# Side-chain substitutions in a minibinder against a Pseudomonas LytTR-type protein

The target was an HTH LytTR-type domain-containing protein from Pseudomonas.

Target sequence: MQFKCYGNRTRTVVDAAAFAAFRAEDKYVIGVLPDGAELMLPDGVTLKAIEQALPTVLRANRGTLIARQHVTGLIGSGQHRNVCTIVGEYQLARRQRHEPFAQACAENARRQRELAGSATRSAYGCH

Starting binder sequence: MTAEELLEKAKTAKNGKDLVKKYGEEEMLKALAAAKEDKLDEFPQLSKYEKKYIAWFVDLELEKQ

Predicted complex (target, then binder):
Amino acid sequence: MQFKCYGNRTRTVVDAAAFAAFRAEDKYVIGVLPDGAELMLPDGVTLKAIEQALPTVLRANRGTLIARQHVTGLIGSGQHRNVCTIVGEYQLARRQRHEPFAQACAENARRQRELAGSATRSAYGCH
Amino acid sequence: MTAEELLEKAKTAKNGKDLVKKYGEEEMLKALAAAKEDKLDEFPQLSKYEKKYIAWFVDLELEKQ
């Protein structure tokens, strides 16, 4: 799935999997790249359609999808949790299960430890 | 493509028609003309996402030329 996106006065074709997060701002859908750059997605694109087409994203709330490989933490407890990512902290809606985010965080921490050749501390975690 | 032609196309776009309804045809004509010249910063009444959408829309329509 590729989008003709707009940002920084230029049009760019971007694969949906390249985004770290998707946000709905008013009626506009924004893709957030890993470096924090925000690109406007085409008219008519919805978070629901992205979620259905892209199995690697997790919904944090009505206006936010997060790429599982970029989850860095899960803070809070019970009904008051936030998901930490490489591009920001997002509220976890009460109806959303936290377990997929905790699992993504653990998988990412394990991957970073393997790449470093030793245990990686504190870059990823739940508190 | 003229600002008038862009306005007529904006009226048929999902988010474009909402902006025309919100701000009116005269103000949207000025915004579309400004977007062609990279001057949307002169429109403080538009939100940053409204500006980004208008710039995206103009860029897309001019490419079709």

All structures and effects on binding described here were inferred by computation, not observed in experiments.

## 1. L60E

The substitution L60E, in the binder's fourth helix, was predicted to be neutral. Leu60 had made no stable contact, whereas glutamate formed salt bridges with target Lys4 and Arg11. Binder Asp59, however, lost its own bridge to Arg11, so one charge pair may simply have displaced another. The starting design remained the parent.

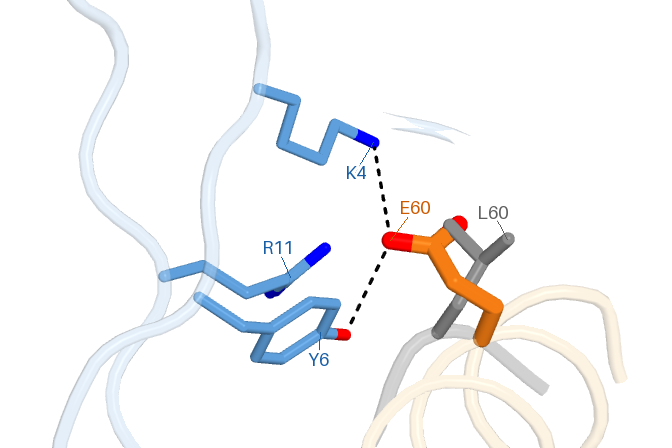
L60E beside target Lys4, Tyr6 and Arg11, with the old side chain gray, the new one orange and target residues blue. Dashes in these pictures mark polar contacts in a single prediction; only those that persist from model to model count as bonds in the text.

## 2. E50K and E63F

A candidate combining E50K and E63F in the fourth helix was predicted to bind worse and was set aside. In the parent, Glu50 lay against target Tyr28 and Glu63 paired with target Arg11. The candidate could not be placed reliably on the target. Losing the salt bridge was a plausible cost, but the two effects could not be separated.

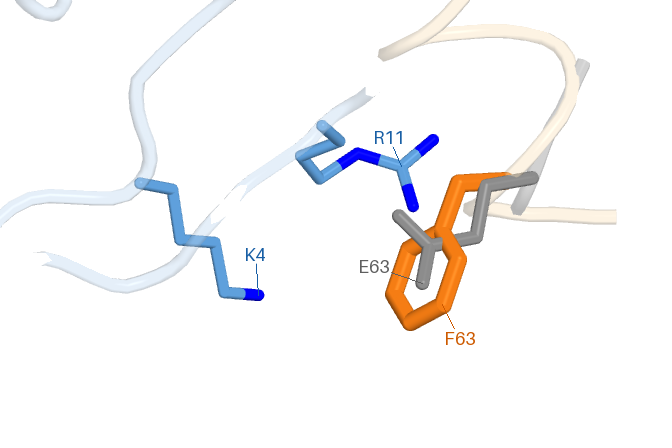
E63F near target Lys4 and Arg11, with the candidate superimposed on the parent's pose.

## 3. K14Y and K52M

With K14Y in a binder loop and K52M in the fourth helix, the modelled interaction became much stronger. Lys14 had only grazed target Asp43, whereas Tyr14 made backbone hydrogen bonds to target Lys27 and Asp43 and rested against Lys27 and Gly44. Met52 touched target Met40, as lysine had, but without bringing a charge to that nonpolar side chain. Although the loop gained more contacts, neither substitution could be credited alone. This candidate became the parent.

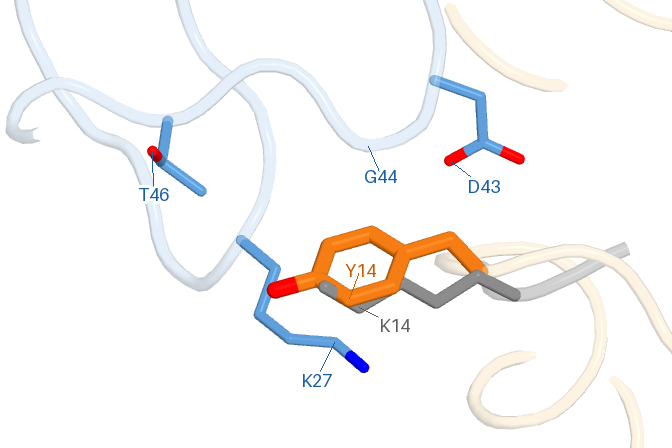
K14Y with target Lys27, Asp43, Gly44 and Thr46.

## 4. Y14R

Y14R was predicted to be deleterious. Arginine merely brushed target Asp43 and Gly44, and the backbone hydrogen bonds seen with tyrosine disappeared. A flexible, positive side chain was probably a poor replacement for a ring lying against target Lys27, itself positive. Tyr14 was retained.

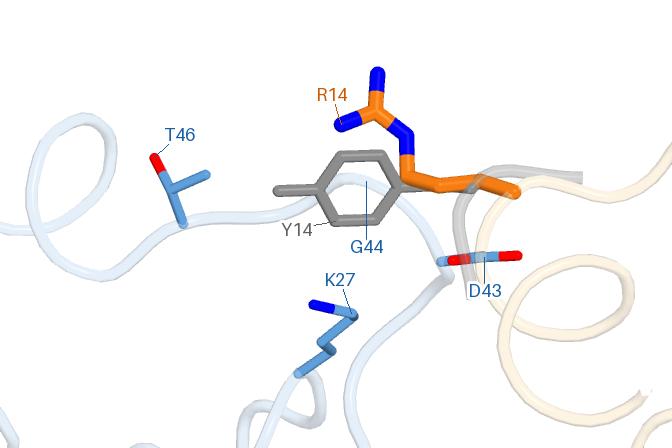
Y14R beside target Lys27, Asp43, Gly44 and Thr46.

## 5. N15P

The modelled interaction weakened greatly with N15P, in the binder's second helix. Asn15 had hydrogen-bonded to the backbone of target Lys27 and, through both its own backbone and its side chain, to target Asp43. Proline, which has no hydrogen-bond donor, kept only the packing against target Lys27 and Tyr28. Binder Tyr14 also lost its backbone bonds, suggesting that the two residues were seated together. The parent was unchanged.

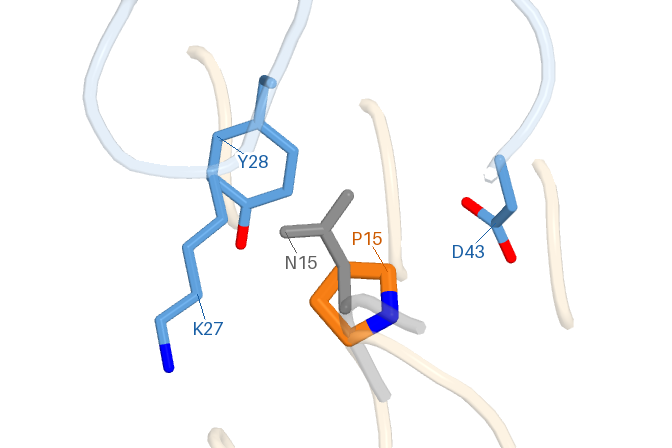
N15P with target Lys27, Tyr28 and Asp43.

## 6. Y14M

The Y14M candidate was predicted to bind worse and was not kept. Methionine preserved the contact with target Gly44 but lost the packing against target Lys27 and the backbone hydrogen bonds. Since an uncharged replacement also fell short, tyrosine's advantage seemed to involve its shape as well as its neutrality.

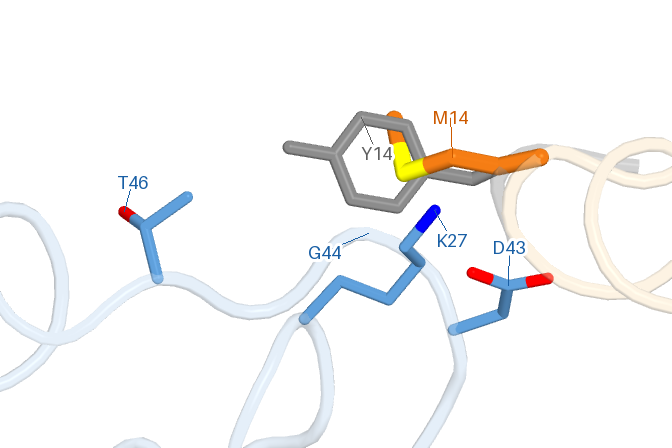
Y14M near target Lys27, Asp43, Gly44 and Thr46.

## 7. N15K

N15K was predicted to be strongly deleterious. Lysine still bonded to the backbone of target Lys27 and formed a salt bridge with target Asp43, but asparagine's hydrogen bonds to Asp43 were gone, as were the backbone bonds of binder Tyr14. Complementary charge apparently could not replace the geometry of a short amide, and Asn15 stayed.

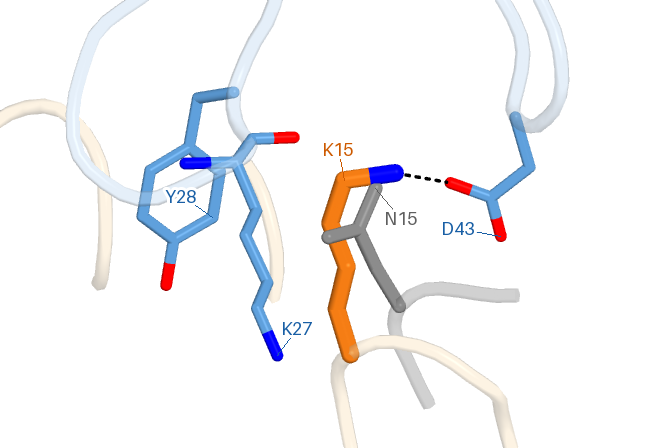
N15K beside target Lys27, Tyr28 and Asp43.

## 8. Y14H and D38G

Together, the loop substitutions Y14H and D38G made the modelled interaction weaker. Histidine lay against target Asp43 and Gly44 without reproducing tyrosine's backbone bonds. Glycine removed the packing and salt bridge between binder Asp38 and target Arg9. Either loss could have accounted for the result, and neither substitution was carried forward.

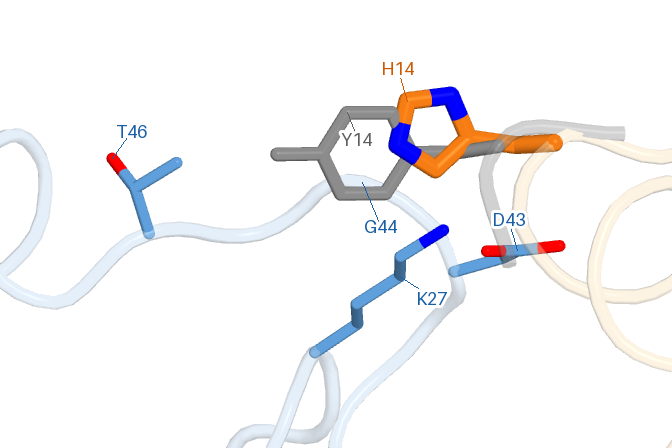
Y14H with target Lys27, Asp43, Gly44 and Thr46.

## 9. N15W

Much worse binding was predicted for N15W, which was discarded. No dependable arrangement of the complex emerged, so the new contacts were unknown. The bulky indole presumably could not reproduce asparagine's compact hydrogen bonding to target Lys27 and Asp43.

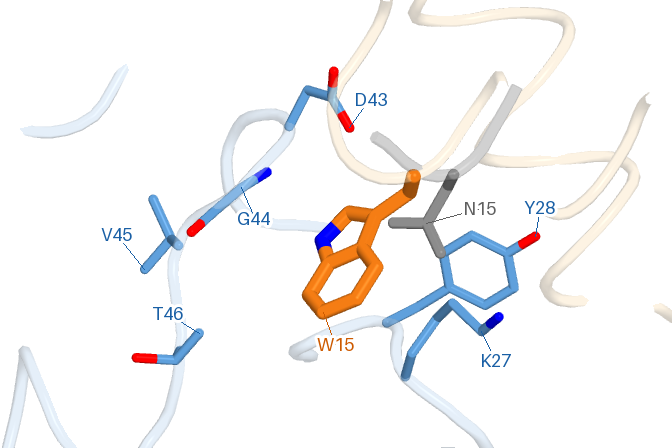
N15W among target Lys27, Tyr28, Asp43, Gly44, Val45 and Thr46.

## 10. N15Q

N15Q was predicted to be highly deleterious, leaving the parent in place. Glutamine retains the amide and adds only a methylene group, yet the binding geometry became uncertain. The bonds to target Lys27 and Asp43 therefore appeared to depend on side-chain length as well as on the functional group.

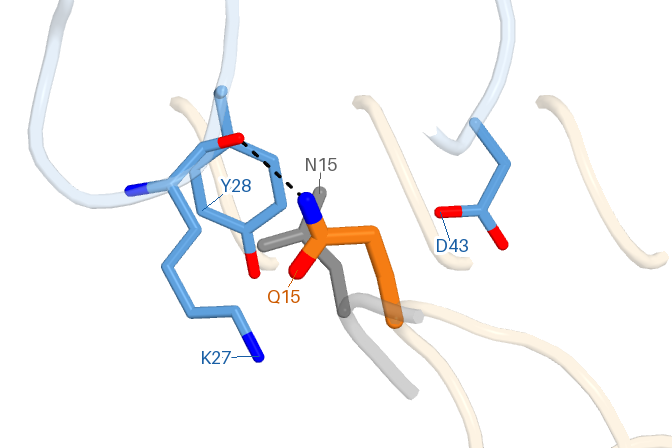
N15Q near target Lys27, Tyr28 and Asp43.

## 11. D59N

With D59N, in the fourth helix, the candidate was predicted to bind better. Asparagine stayed against target Tyr6 and exchanged the salt bridge with target Arg11 for a backbone hydrogen bond. Elsewhere, binder Met52 reached target Glu38 and Leu39, and binder Trp56 bonded to the backbone of target Lys4. The neutral amide may have let the helix settle more favorably against the target's strands. This candidate became the parent.

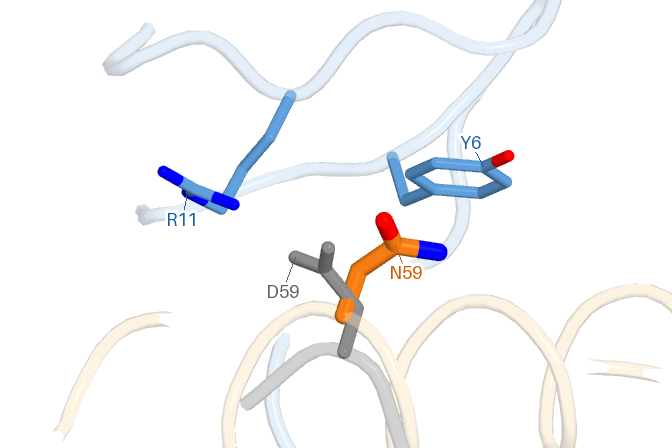
D59N with target Tyr6 and Arg11.

## 12. W56F

W56F, in the same helix, was predicted to be strongly beneficial. Phenylalanine kept tryptophan's packing against target Cys5, Tyr6, Met40 and Pro42, while giving up the contact with Asp43 and the hydrogen bond to the Lys4 backbone. Binder Tyr49 gained a contact with target Met40. The smaller ring probably fitted this largely nonpolar patch more comfortably, and it was carried into the new parent.

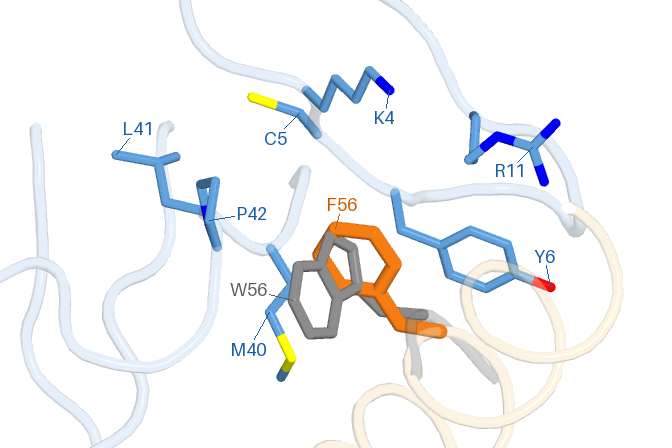
W56F amid target residues including Lys4, Cys5, Tyr6, Met40 and Pro42.

## 13. F56A

F56A made the modelled interaction far weaker. Alanine reached only target Tyr6, losing Cys5, Met40 and Pro42, and binder Asn59 lost part of its hold on target Arg11. Smaller was thus not always better: the patch seemed to need enough bulk to span it. Phe56 was retained.

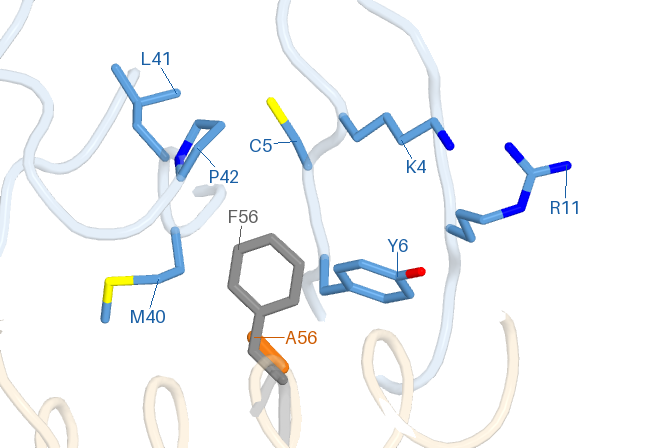
F56A beside target Cys5, Tyr6, Arg11, Met40 and Pro42.

## 14. N15P and Y49R

The candidate carrying N15P and Y49R was predicted to bind far worse and was dropped. In the parent's fourth helix, Tyr49 had covered target Glu25, Tyr28, Ile30 and Met40 and hydrogen-bonded to Glu38. The new complex was too uncertain for contacts to be assigned. Because N15P had already been very costly in an earlier parent, little could be concluded about arginine itself.

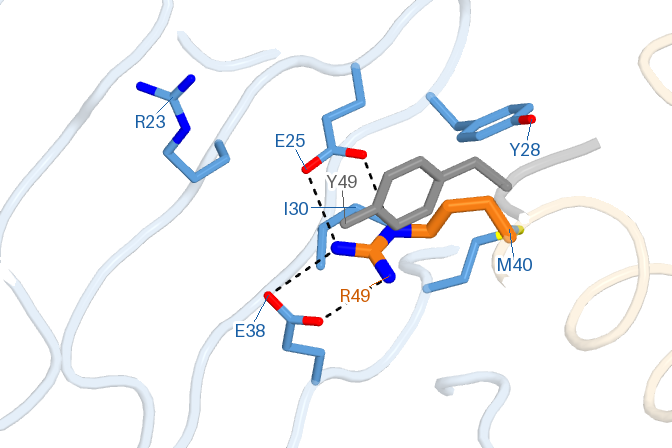
Y49R with target Arg23, Glu25, Tyr28, Ile30, Glu38 and Met40.

## 15. M52E and N59D

The combination of M52E and N59D was predicted to be neutral, so the parent stood. Glu52 lay against target Tyr6 and Met40 as methionine had, Asp59 replaced hydrogen bonds to target Arg11 with a salt bridge, and binder Tyr49 lost its bond to target Glu38. The preserved packing suggested some tolerance at both positions, although opposing effects might have cancelled.

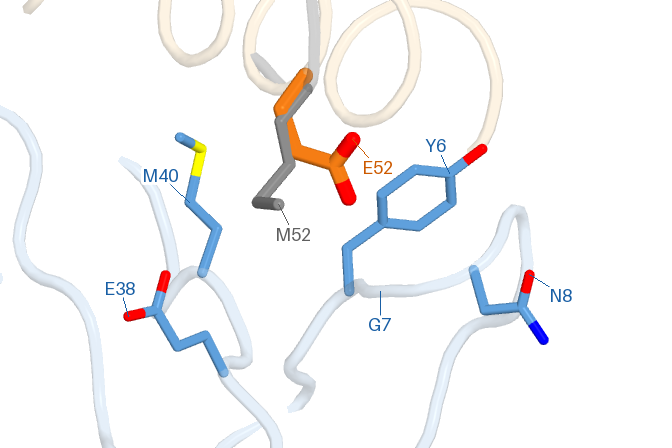
M52E near target Tyr6, Gly7, Asn8, Glu38 and Met40.

## 16. A13S and Y14R

The adjacent loop substitutions A13S and Y14R were together predicted to be deleterious. Serine, like alanine, made only a marginal contact with target Asp43. Arg14 had no persistent partner, and binder Asn15 lost its backbone-mediated bonds with target Lys27 and Asp43. The earlier result for Y14R alone made arginine the likelier cause. Neither substitution was kept.

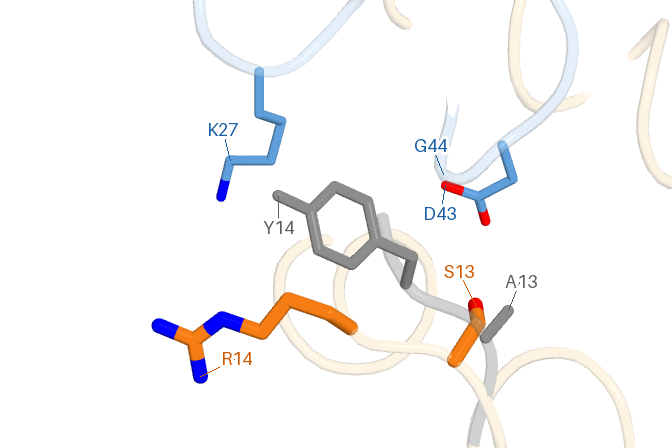
A13S and Y14R with target Lys27, Asp43 and Gly44.

## The resulting design and the target's preferences

The best design carried K14Y, K52M, W56F and D59N. It was predicted to bind far better than the starting design, and its interface was modelled with confidence.

Final binder sequence: MTAEELLEKAKTAYNGKDLVKKYGEEEMLKALAAAKEDKLDEFPQLSKYEKMYIAFFVNLELEKQ

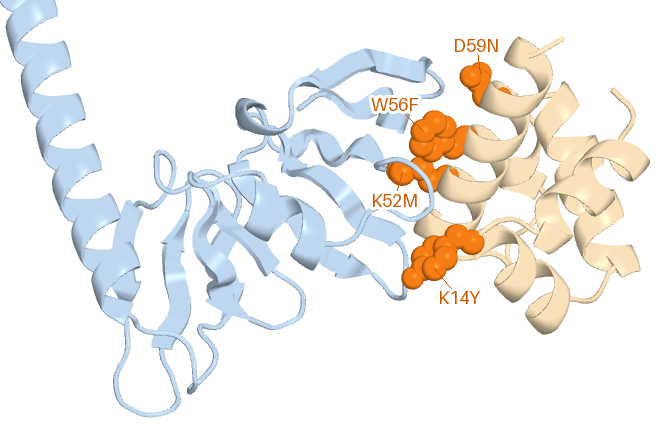
The final complex, with the target pale blue, the binder pale orange and the substituted side chains as orange spheres.

The predictions favored a binder anchored in two regions. At the target loops bearing Lys27 and Asp43, they favored tyrosine at binder position 14 and the short amide of asparagine at 15, which together supported a network of hydrogen bonds. At the patch formed by target Cys5, Tyr6, Met40 and Pro42, they favored phenylalanine at binder position 56 over both tryptophan and alanine.

Around these anchors, binder Tyr49 and Tyr53 covered target Tyr28 and Met40, while binder Asp18, Asp38 and Glu63 paired with target Lys27, Arg9 and Arg11, respectively. None of these was varied alone, so their individual importance remained uncertain. Position 52 appeared to accept different long side chains against target Met40. Asparagine was preferred to aspartate at 59 when changed alone, though aspartate was tolerated alongside Glu52.

The predictions argued most strongly against replacing binder Asn15, even conservatively, or stripping the ring from position 56. They also disfavored exchanging Tyr14 for a flexible side chain, and gave no support to adding salt bridges at the expense of existing hydrogen bonds.